# Reshaping a nanobody's interface with TeaD

The surface this nanobody covered on TeaD, a TRAP-T-associated universal stress protein, ran from a helix and its neighbouring loop, across the end of a strand, to a cluster of loops carrying both charged and nonpolar side chains. No assay was performed, so every structure and every effect on binding described here is a model's prediction.

Target sequence: MSVFRRILLPLDLTDKHDKALEIAASLAQLSGGEVTLLHVIELIPDLPREEQPDFYDALEKQARQHLQELARRLQEKQVPWHIVILYGQRADEVITYASENAMDLIVLSSHKVDLEKPLTGWATMSYKIGILAQCPVLLVK

Starting nanobody: EVQLVESGGGLVQAGESLRLSCAASGSIDDAILMGWYRQPPGKQREGVAAILSDDLKVYAESVKGRFAISKANAKNTVYLQMNSLRPEDTAVYYCKVVDYDGSYWGQGTQVTVSS

Folding the sequences together gives this model.
């Protein structure tokens, strides 16, 4: 089993990723590894971003600013980091990136499941990644 | 799962205004993105305006200064105020909400701007 040295942290630009960021950083410190901060800007299927460059450039600018703030927290912990911004369908891009770049762990913030409605969490983006990814996935609740 | 219902479309003359509403069936407090997209006749759907989680507002260049996006979290509703409408604004307008679990679209409301 590989040591968790190439850790992918997909992010949705909210402030709800603090626990996931701290866990990813701690695992990287223990392994001597690194963290990739990834955000996916959703596209309409089959519509290239170049059809609306100003709209998507503004979304990317905001995403990069947020990810840079998180990268500074990793830098303060002496954890090597990378920033990746992709365009496409959120789960699909995360799964493909992890496979193509030999990530050995995906750390995700995950929505707590409502135990009164157990089937409502089945189709969530985080559970789609958890089922379809070809490397270990850690769901942080 | 969030259900979205748009309203407020119709037929108007160039230079007039419309206000679109998008009512969500659940809370939008944690939404990553709430926005309006449109599909002009014979074209693909395009982004119009969005509110991000930090309340930053983004607009397509073609609507800047004419359209204003807003939200009322207490009503689980996002709005698009469309001023100085042009025939080129004719489209089906769709509401989109992105949250932690997924992305959701409304069924659309027709806006037709006659010259």
């Amino acid at each position: 089993m590989s040591v968790f040295r190439r850790i992918l942290l997909p992010l949705d630009l909210t402030d709800k990723h603090d626990k996931a960021l701290e866990i990813a950083a701690s695992l990287a410190q223990l392994s001597g590894g690194e963290v990739t901060l990834l955000h996916v800007i959703e596209l309409i299927p089959d519509l290239p971003r170049e059809e609306q460059p100003d709209f998507y450039d503004a979304l990317e600018k905001q995403a990069r600013q947020h990810l840079q703030e998180l990268a500074r927290r990793l830098q303060e912990k002496q954890v090597p980091w990378h920033i990746v911004i992709l365009y496409g369908q959120r789960a699909d891009e995360v799964i493909t990136y992890a496979s193509e770049n030999a990530m050995d762990l995906i750390v995700l913030s995950s929505h707590k499941v409502d135990l009164e409605k157990p089937l409502t969490g089945w189709a969530t983006m985080s559970y789609k990644i958890g089922i379809l990814a070809q490397c270990p996935v850690l769901l942080v609740k | 799962e969030v259900q979205l219902v748009e309203s407020g479309g119709g037929l108007v003359q160039a230079g007039e205004s419309l206000r679109l509403s998008c009512a969500a069936s659940g809370s939008i407090d944690d939404a990553i993105l709430m926005g309006w997209y449109r599909q002009p006749p014979g074209k693909q759907r395009e982004g119009v305006a969005a509110i991000l989680s930090d309340d930053l507002k983004v607009y397509a260049e073609s609507v800047k200064g004419r359209f204003a996006i807003s939200k009322a979290n207490a009503k689980n509703t996002v709005y698009l105020q469309m001023n100085s409408l042009r025939p080129e604004d004719t489209a089906v307008y769709y509401c989109k909400v992105v949250d932690y679990d997924g992305s959701y679209w409304g069924q659309g409301t027709q806006v037709t701007v006659s010259s």

Residues are numbered sequentially along each chain, not by an antibody scheme. At the outset, the binder's CDR1 lay against target D12 and K16, and CDR2 covered L13, T14 and the helix bearing F55, A58, L59 and Q62. CDR3 reached target E42, R90, H111, T124 and M125, while the framework rested on I44 and L47. Each design was made from the current lead, initially this starting sequence, and judged against it. All substitutions are in the binder.

## Design 1: Y100W and G102D

Y100W and G102D, both in CDR3, left predicted binding about level with the current lead. The tyrosine had rested on target H111, whereas the larger tryptophan reached in among L11, D12, H17, L108, S109 and M125, hydrogen bonding to the S109 backbone and, through its own main chain, to R90. Binder D102 kept the glycine's backbone bond to R90. The contacts did not explain why so much extra packing brought no net gain, and the pair was set aside.

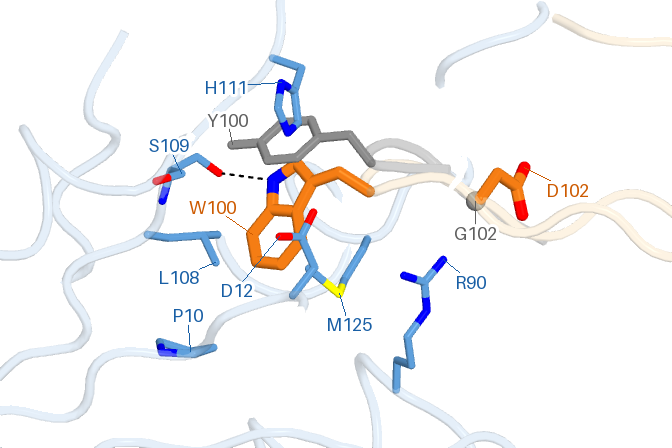
Y100W and G102D with target D12, R90, L108, S109, H111 and M125, showing old side chains in gray, new ones in orange and target residues in blue. Each close-up shows one of several predicted models, with close polar atoms joined by dashes; the text counts only contacts that most of the models share.

## Design 2: Y100K

The sequence containing Y100K was predicted to bind far more loosely. The tyrosine had packed against target H111, but with lysine the model could not place the binder reliably. Exchanging a flat ring for a flexible cation near target K16, H17 and H111 probably cost packing and may have added repulsion. Tyrosine stayed.

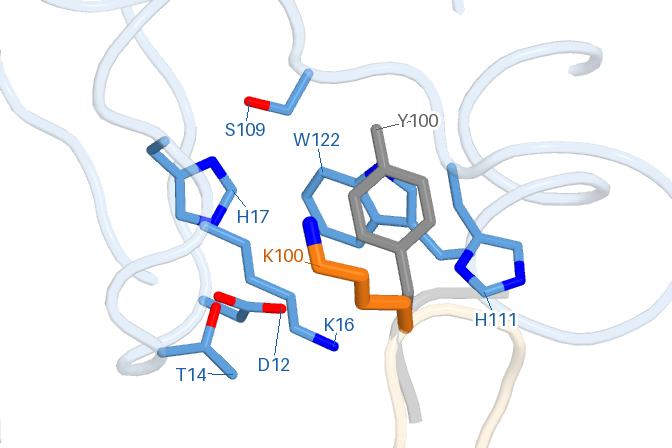
Y100K shown with target D12, K16, H17 and H111.

## Design 3: S53R and D101Y

With S53R in CDR2 and D101Y in CDR3, the binder was expected to bind less avidly. The serine had hydrogen bonded to the backbone of target L13; arginine instead stretched along L13 and Q62, bonding to H66 and forming a salt bridge with E69. Binder Y101 packed on target H111 and T124 but lacked the aspartate's main-chain bond with M125. Binder D54 also lost its bond to target Q62. The new contacts apparently did not repay these losses, though neither substitution could be blamed individually, and both were dropped.

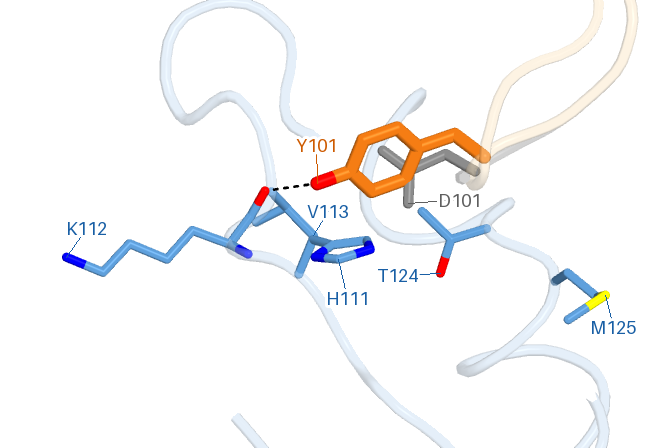
D101Y shown with target H111, T124 and M125.

## Design 4: D30S and D101S

The variant carrying D30S in CDR1 and D101S came out far worse in predicted binding, with no dependable docked structure. Binder D30 had formed a salt bridge with target K16, and D101 had lain against T124 while pairing with the M125 backbone. Serine is shorter and uncharged, so removing both acids may have weakened the hold of both loops at once. The current lead was unchanged.

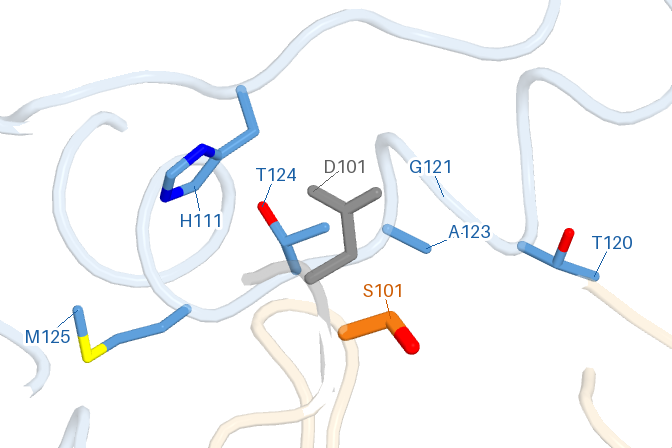
D101S shown with target H111, T124 and M125.

## Design 5: L56F

L56F, in CDR2, was a predicted improvement on the current lead. Leucine and phenylalanine both packed against Q62 on the target helix, so the gain came without a new partner. A broad ring may cover the glutamine side chain better than a branched aliphatic group does, although the contacts alone did not establish this. The design became the current lead.

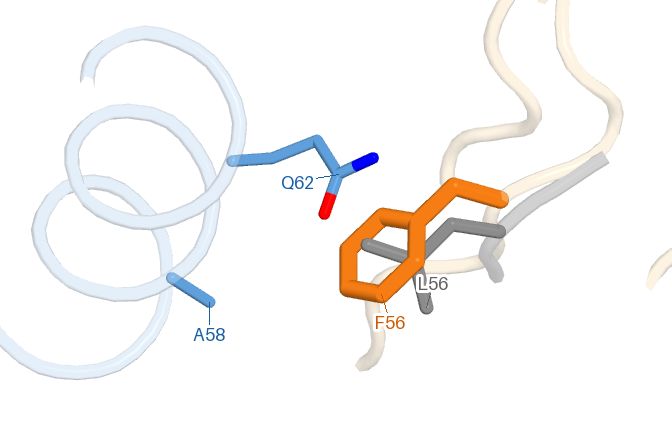
L56F shown with target A58 and Q62.

## Design 6: S103D

The sequence with S103D in CDR3 bound far more loosely in the model. The serine had hydrogen bonded to target E42, and aspartate put a negative charge beside that same carboxylate. The salt bridge from binder K96 to E42 disappeared too. Repulsion was the likely cause, spoiling both the direct contact and its neighbour, and serine was retained.

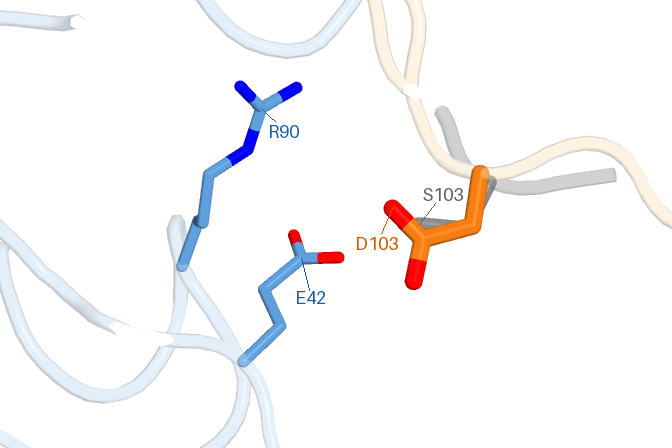
S103D shown with target E42 and R90.

## Design 7: V58A

With V58A in CDR2, predicted binding was weaker. In the current lead, valine sat against F55, A58 and L59 of the target helix. The alanine still touched F55 but otherwise met target L47 and Q52 in a shifted pose, and framework Q44 and R45 lost their packing on target L47 and I44. New contacts from binder A50 and F56 did not make up the difference. Valine's bulk seemed to help seat the binder on the helix, and it stayed.

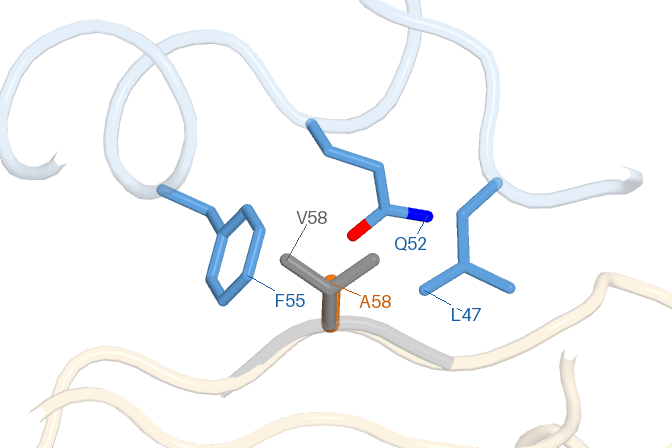
V58A with target L47, Q52 and F55, the old binder laid onto the new pose.

## Design 8: S53G and Y59A

The variant pairing S53G with Y59A, both in CDR2, was computed to bind far worse. Glycine gave up the serine's hydrogen bond to the target L13 backbone and only grazed that residue. Binder Y59 had merely brushed target D54 and F55, and alanine still brushed F55. Elsewhere, binder R45, D54 and G102 lost contacts with target I44, Q62 and R90, respectively. A more flexible loop or lost internal support from the tyrosine could explain such scattered damage. Neither substitution was kept.

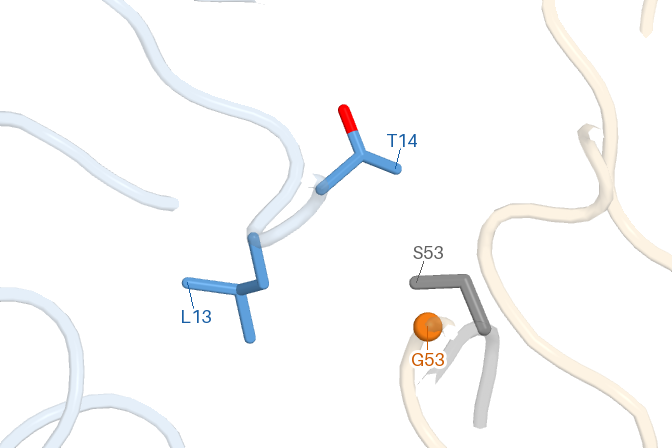
S53G shown with target L13 and T14.

## Design 9: G102Y

G102Y gave no real change from the current lead in predicted binding. Tyrosine preserved the backbone bond to target R90 and added packing on A123 and T124, while binder Y100 gained contacts with R90 and S109. Framework E61, however, came away from target D54. There was evidently room for a ring here but no net reward, so it was not carried forward.

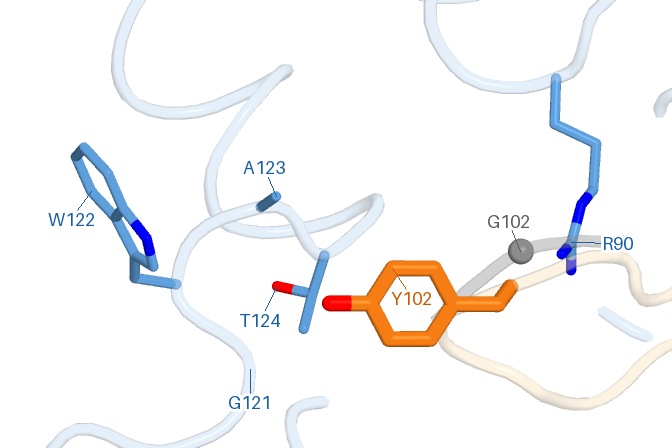
G102Y shown with target R90, A123 and T124.

## Design 10: I32R and D54E

The sequence containing I32R in CDR1 and D54E in CDR2 bound with about the same predicted tightness. Isoleucine had packed on target D12, whereas arginine only skimmed T14 and H111. The longer glutamate lost the aspartate's bond to target Q62 and found no lasting partner. Binder L52 also left Q62, and both it and F56 settled against target L13. Either the lost contacts mattered little or this repacking offset them. The current lead stood.

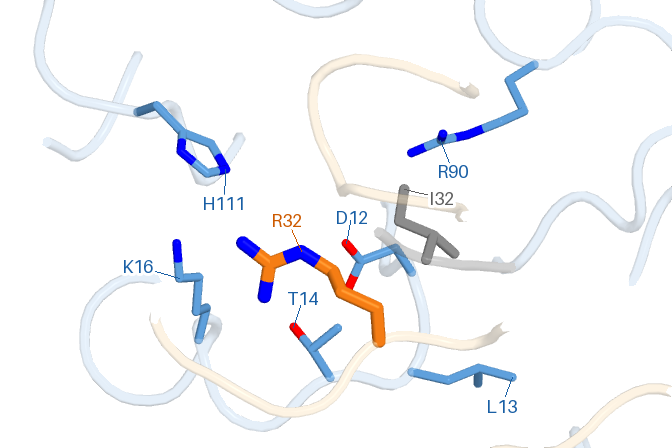
I32R shown with target D12, T14, R90 and H111.

## Design 11: L52I and V58M

With L52I and V58M in CDR2, the binder was expected to bind far less avidly, and no trustworthy pose emerged. The leucine had packed on target Q62, and the valine on F55, A58 and L59. Both replacements were hydrophobic, which pointed to shape as the problem: isoleucine branches closer to the backbone, and methionine reaches farther than valine. The pair was dropped.

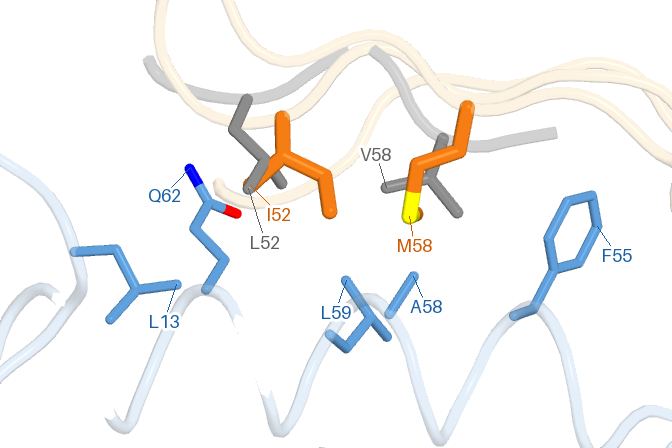
V58M and L52I shown with target L13, F55, A58, L59 and Q62.

## Design 12: L52I

On its own, L52I made predicted binding worse. Isoleucine kept the leucine's contact with target Q62 and added L13 and L59, but binder D54 lost its bond to Q62. The altered branching perhaps nudged the loop into a poorer fit despite touching more residues. The loss was milder than in design 11, suggesting that V58M had added to the damage there. Leucine stayed.

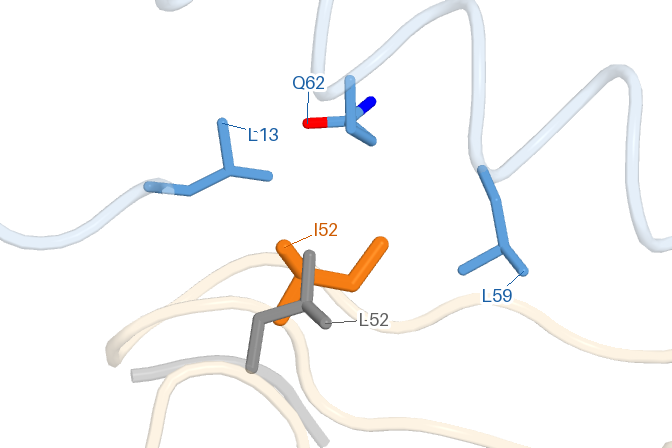
L52I shown with target L13, L59 and Q62.

## Design 13: I32D and Y100W

I32D with Y100W improved on the current lead in predicted binding. Isoleucine had simply packed on target D12; aspartate, despite lying near that like charge, hydrogen bonded to the L13 backbone and formed a salt bridge with R90. The tyrosine had touched target K16, H111 and M125. Tryptophan filled a pocket lined by P10, L11, D12, K16, H17, L108 and M125, with hydrogen bonds to R90 and the S109 backbone. Binder L33 gained packing on target L59, while D30 lost its salt bridge with K16.

Tryptophan had brought no net gain alongside G102D in design 1, so its value may depend on its neighbours, and neither substitution was tested alone. Both entered the current lead.

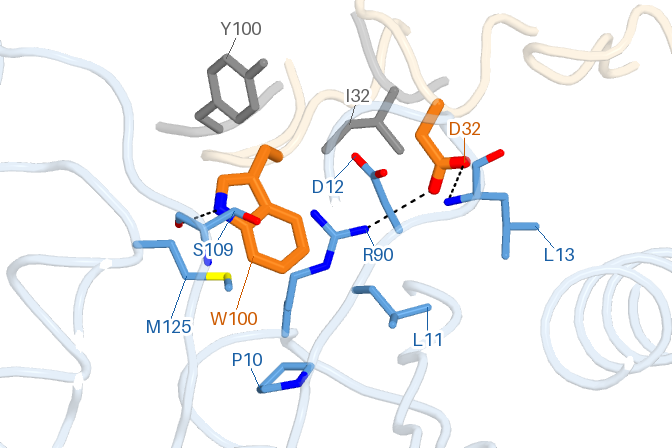
Y100W and I32D shown with target P10, L11, D12, L13, R90, S109 and M125.

## Design 14: F56S

The sequence containing F56S bound about as tightly as the current lead in the model. Serine replaced the ring's packing on target Q62 with a hydrogen bond, while binder D54 lost its own bond to that glutamine. Binder Y37 and S53 picked up packing on target F55 and T14. Q62 thus seemed to accept either an aromatic cover or a small polar partner. With nothing gained, phenylalanine remained.

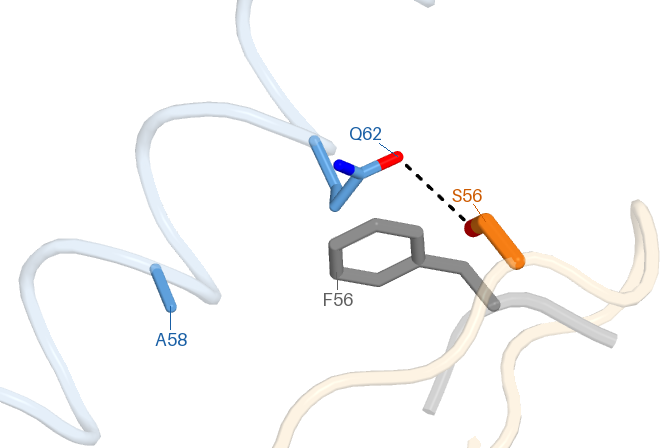
F56S shown with target A58 and Q62.

## Design 15: D32R and F56I

With D32R and F56I, predicted binding fell sharply. The aspartate's interactions with target L13 and R90 vanished; arginine hydrogen bonded to H39 but brought its positive charge close to R90. Binder W100 lost contact with R90, and L33 with target L59. Isoleucine, unlike phenylalanine, hardly reached target Q62. Repulsion was a plausible contributor, but arginine had been tolerated in design 10, where it lay elsewhere and position 100 was still tyrosine, and F56I may have shared the blame. Neither was kept.

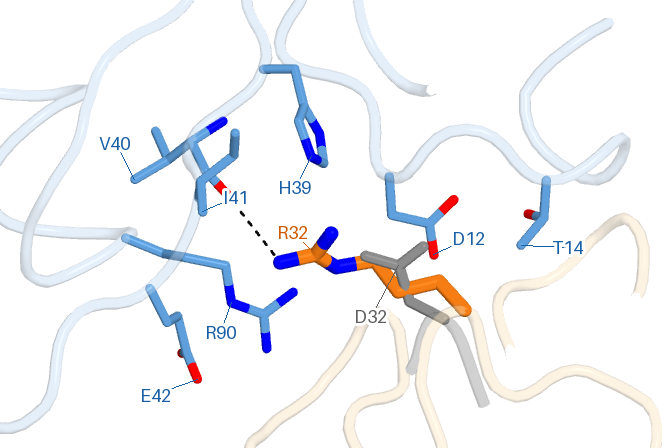
D32R shown with target D12, H39, E42 and R90.

## Design 16: D99R

The D99R variant, altered in CDR3, was predicted to bind about the same. Aspartate and arginine both bonded to target R90 through their backbone, which probably explained why reversing the charge mattered so little. Binder W100 lost its own backbone bond to R90 at no evident cost. The current lead was retained.

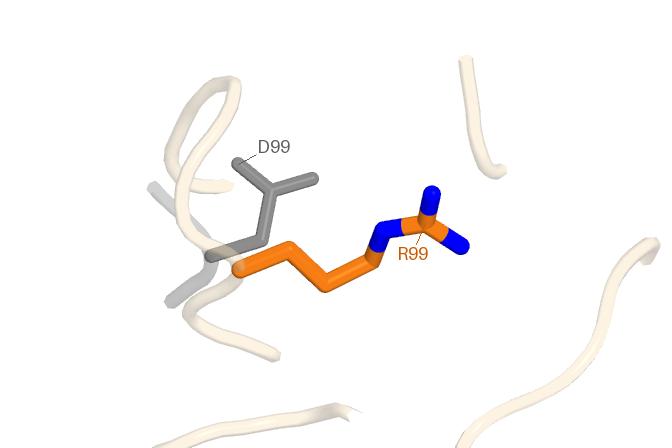
D99R in close-up, with no target residue near enough to be drawn.

## Design 17: D99L and G102D

D99L with G102D was a predicted improvement on the current lead. Leucine kept the aspartate's backbone bond to target R90, and binder D102 grazed R90 where glycine had made no lasting contact. Most changes were nearby: binder D101 gained a main-chain bond with target M125, S103 bonded to R90, and W100 lost its contacts with R90. The pair may have helped by resettling CDR3, though the credit could not be divided. Both were carried forward.

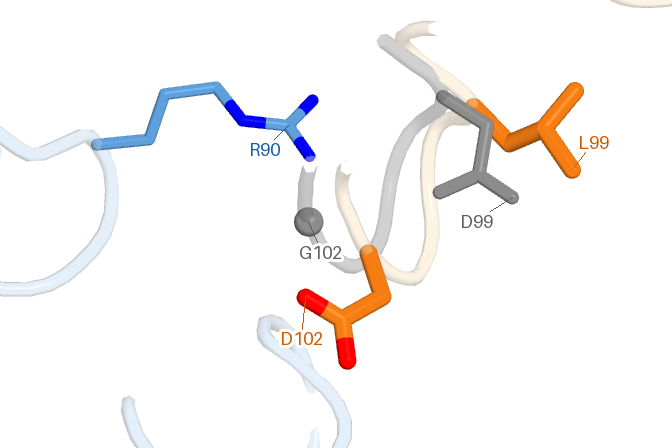
D99L and G102D shown with target R90.

## The resulting nanobody

Design 17 was the best overall, carrying I32D, L56F, D99L, Y100W and G102D. It was predicted to bind far better than the starting nanobody, with a confidently modelled interface.

Final sequence: EVQLVESGGGLVQAGESLRLSCAASGSIDDADLMGWYRQPPGKQREGVAAILSDDFKVYAESVKGRFAISKANAKNTVYLQMNSLRPEDTAVYYCKVVLWDDSYWGQGTQVTVSS

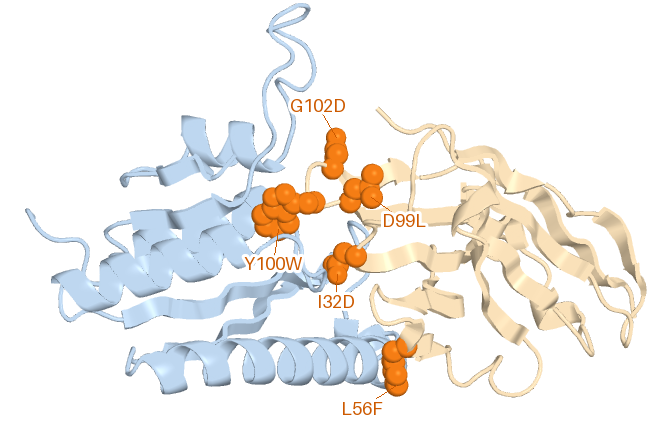
The final complex, with the target in pale blue, the binder in pale orange and side chains that differ from the start as orange spheres.

## What TeaD wants from a binder

In CDR3, the predictions favored an aromatic residue at binder position 100, with tryptophan filling the pocket around target L11, H17, L108 and M125 in the best design. They favored keeping D101 against target H111, T124 and M125, and serving target E42 with a cation at binder 96 and a small neutral hydrogen-bond donor at 103. Positions 99 and 102 acted largely through the backbone and tolerated varied side chains, with leucine and aspartate the best pairing tried.

On the target helix, the predictions favored precisely shaped hydrophobic groups, leucine at binder 52 and valine at 58, with phenylalanine or serine at 56 facing target Q62. Binder S53, and D32 in company with W100, supplied hydrogen bonds to the target L13 backbone, while framework Y37, R45 and W105 covered target I44.

The clearest things to avoid, by these predictions, were lysine at binder 100, an acid beside target E42, and reshaping 52 or shrinking 58. Paired substitutions also cautioned against replacing S53 or D101, or directing an arginine from 32 toward target R90. Extra contacts alone did not reliably improve predicted binding, particularly when existing ones were lost to make them.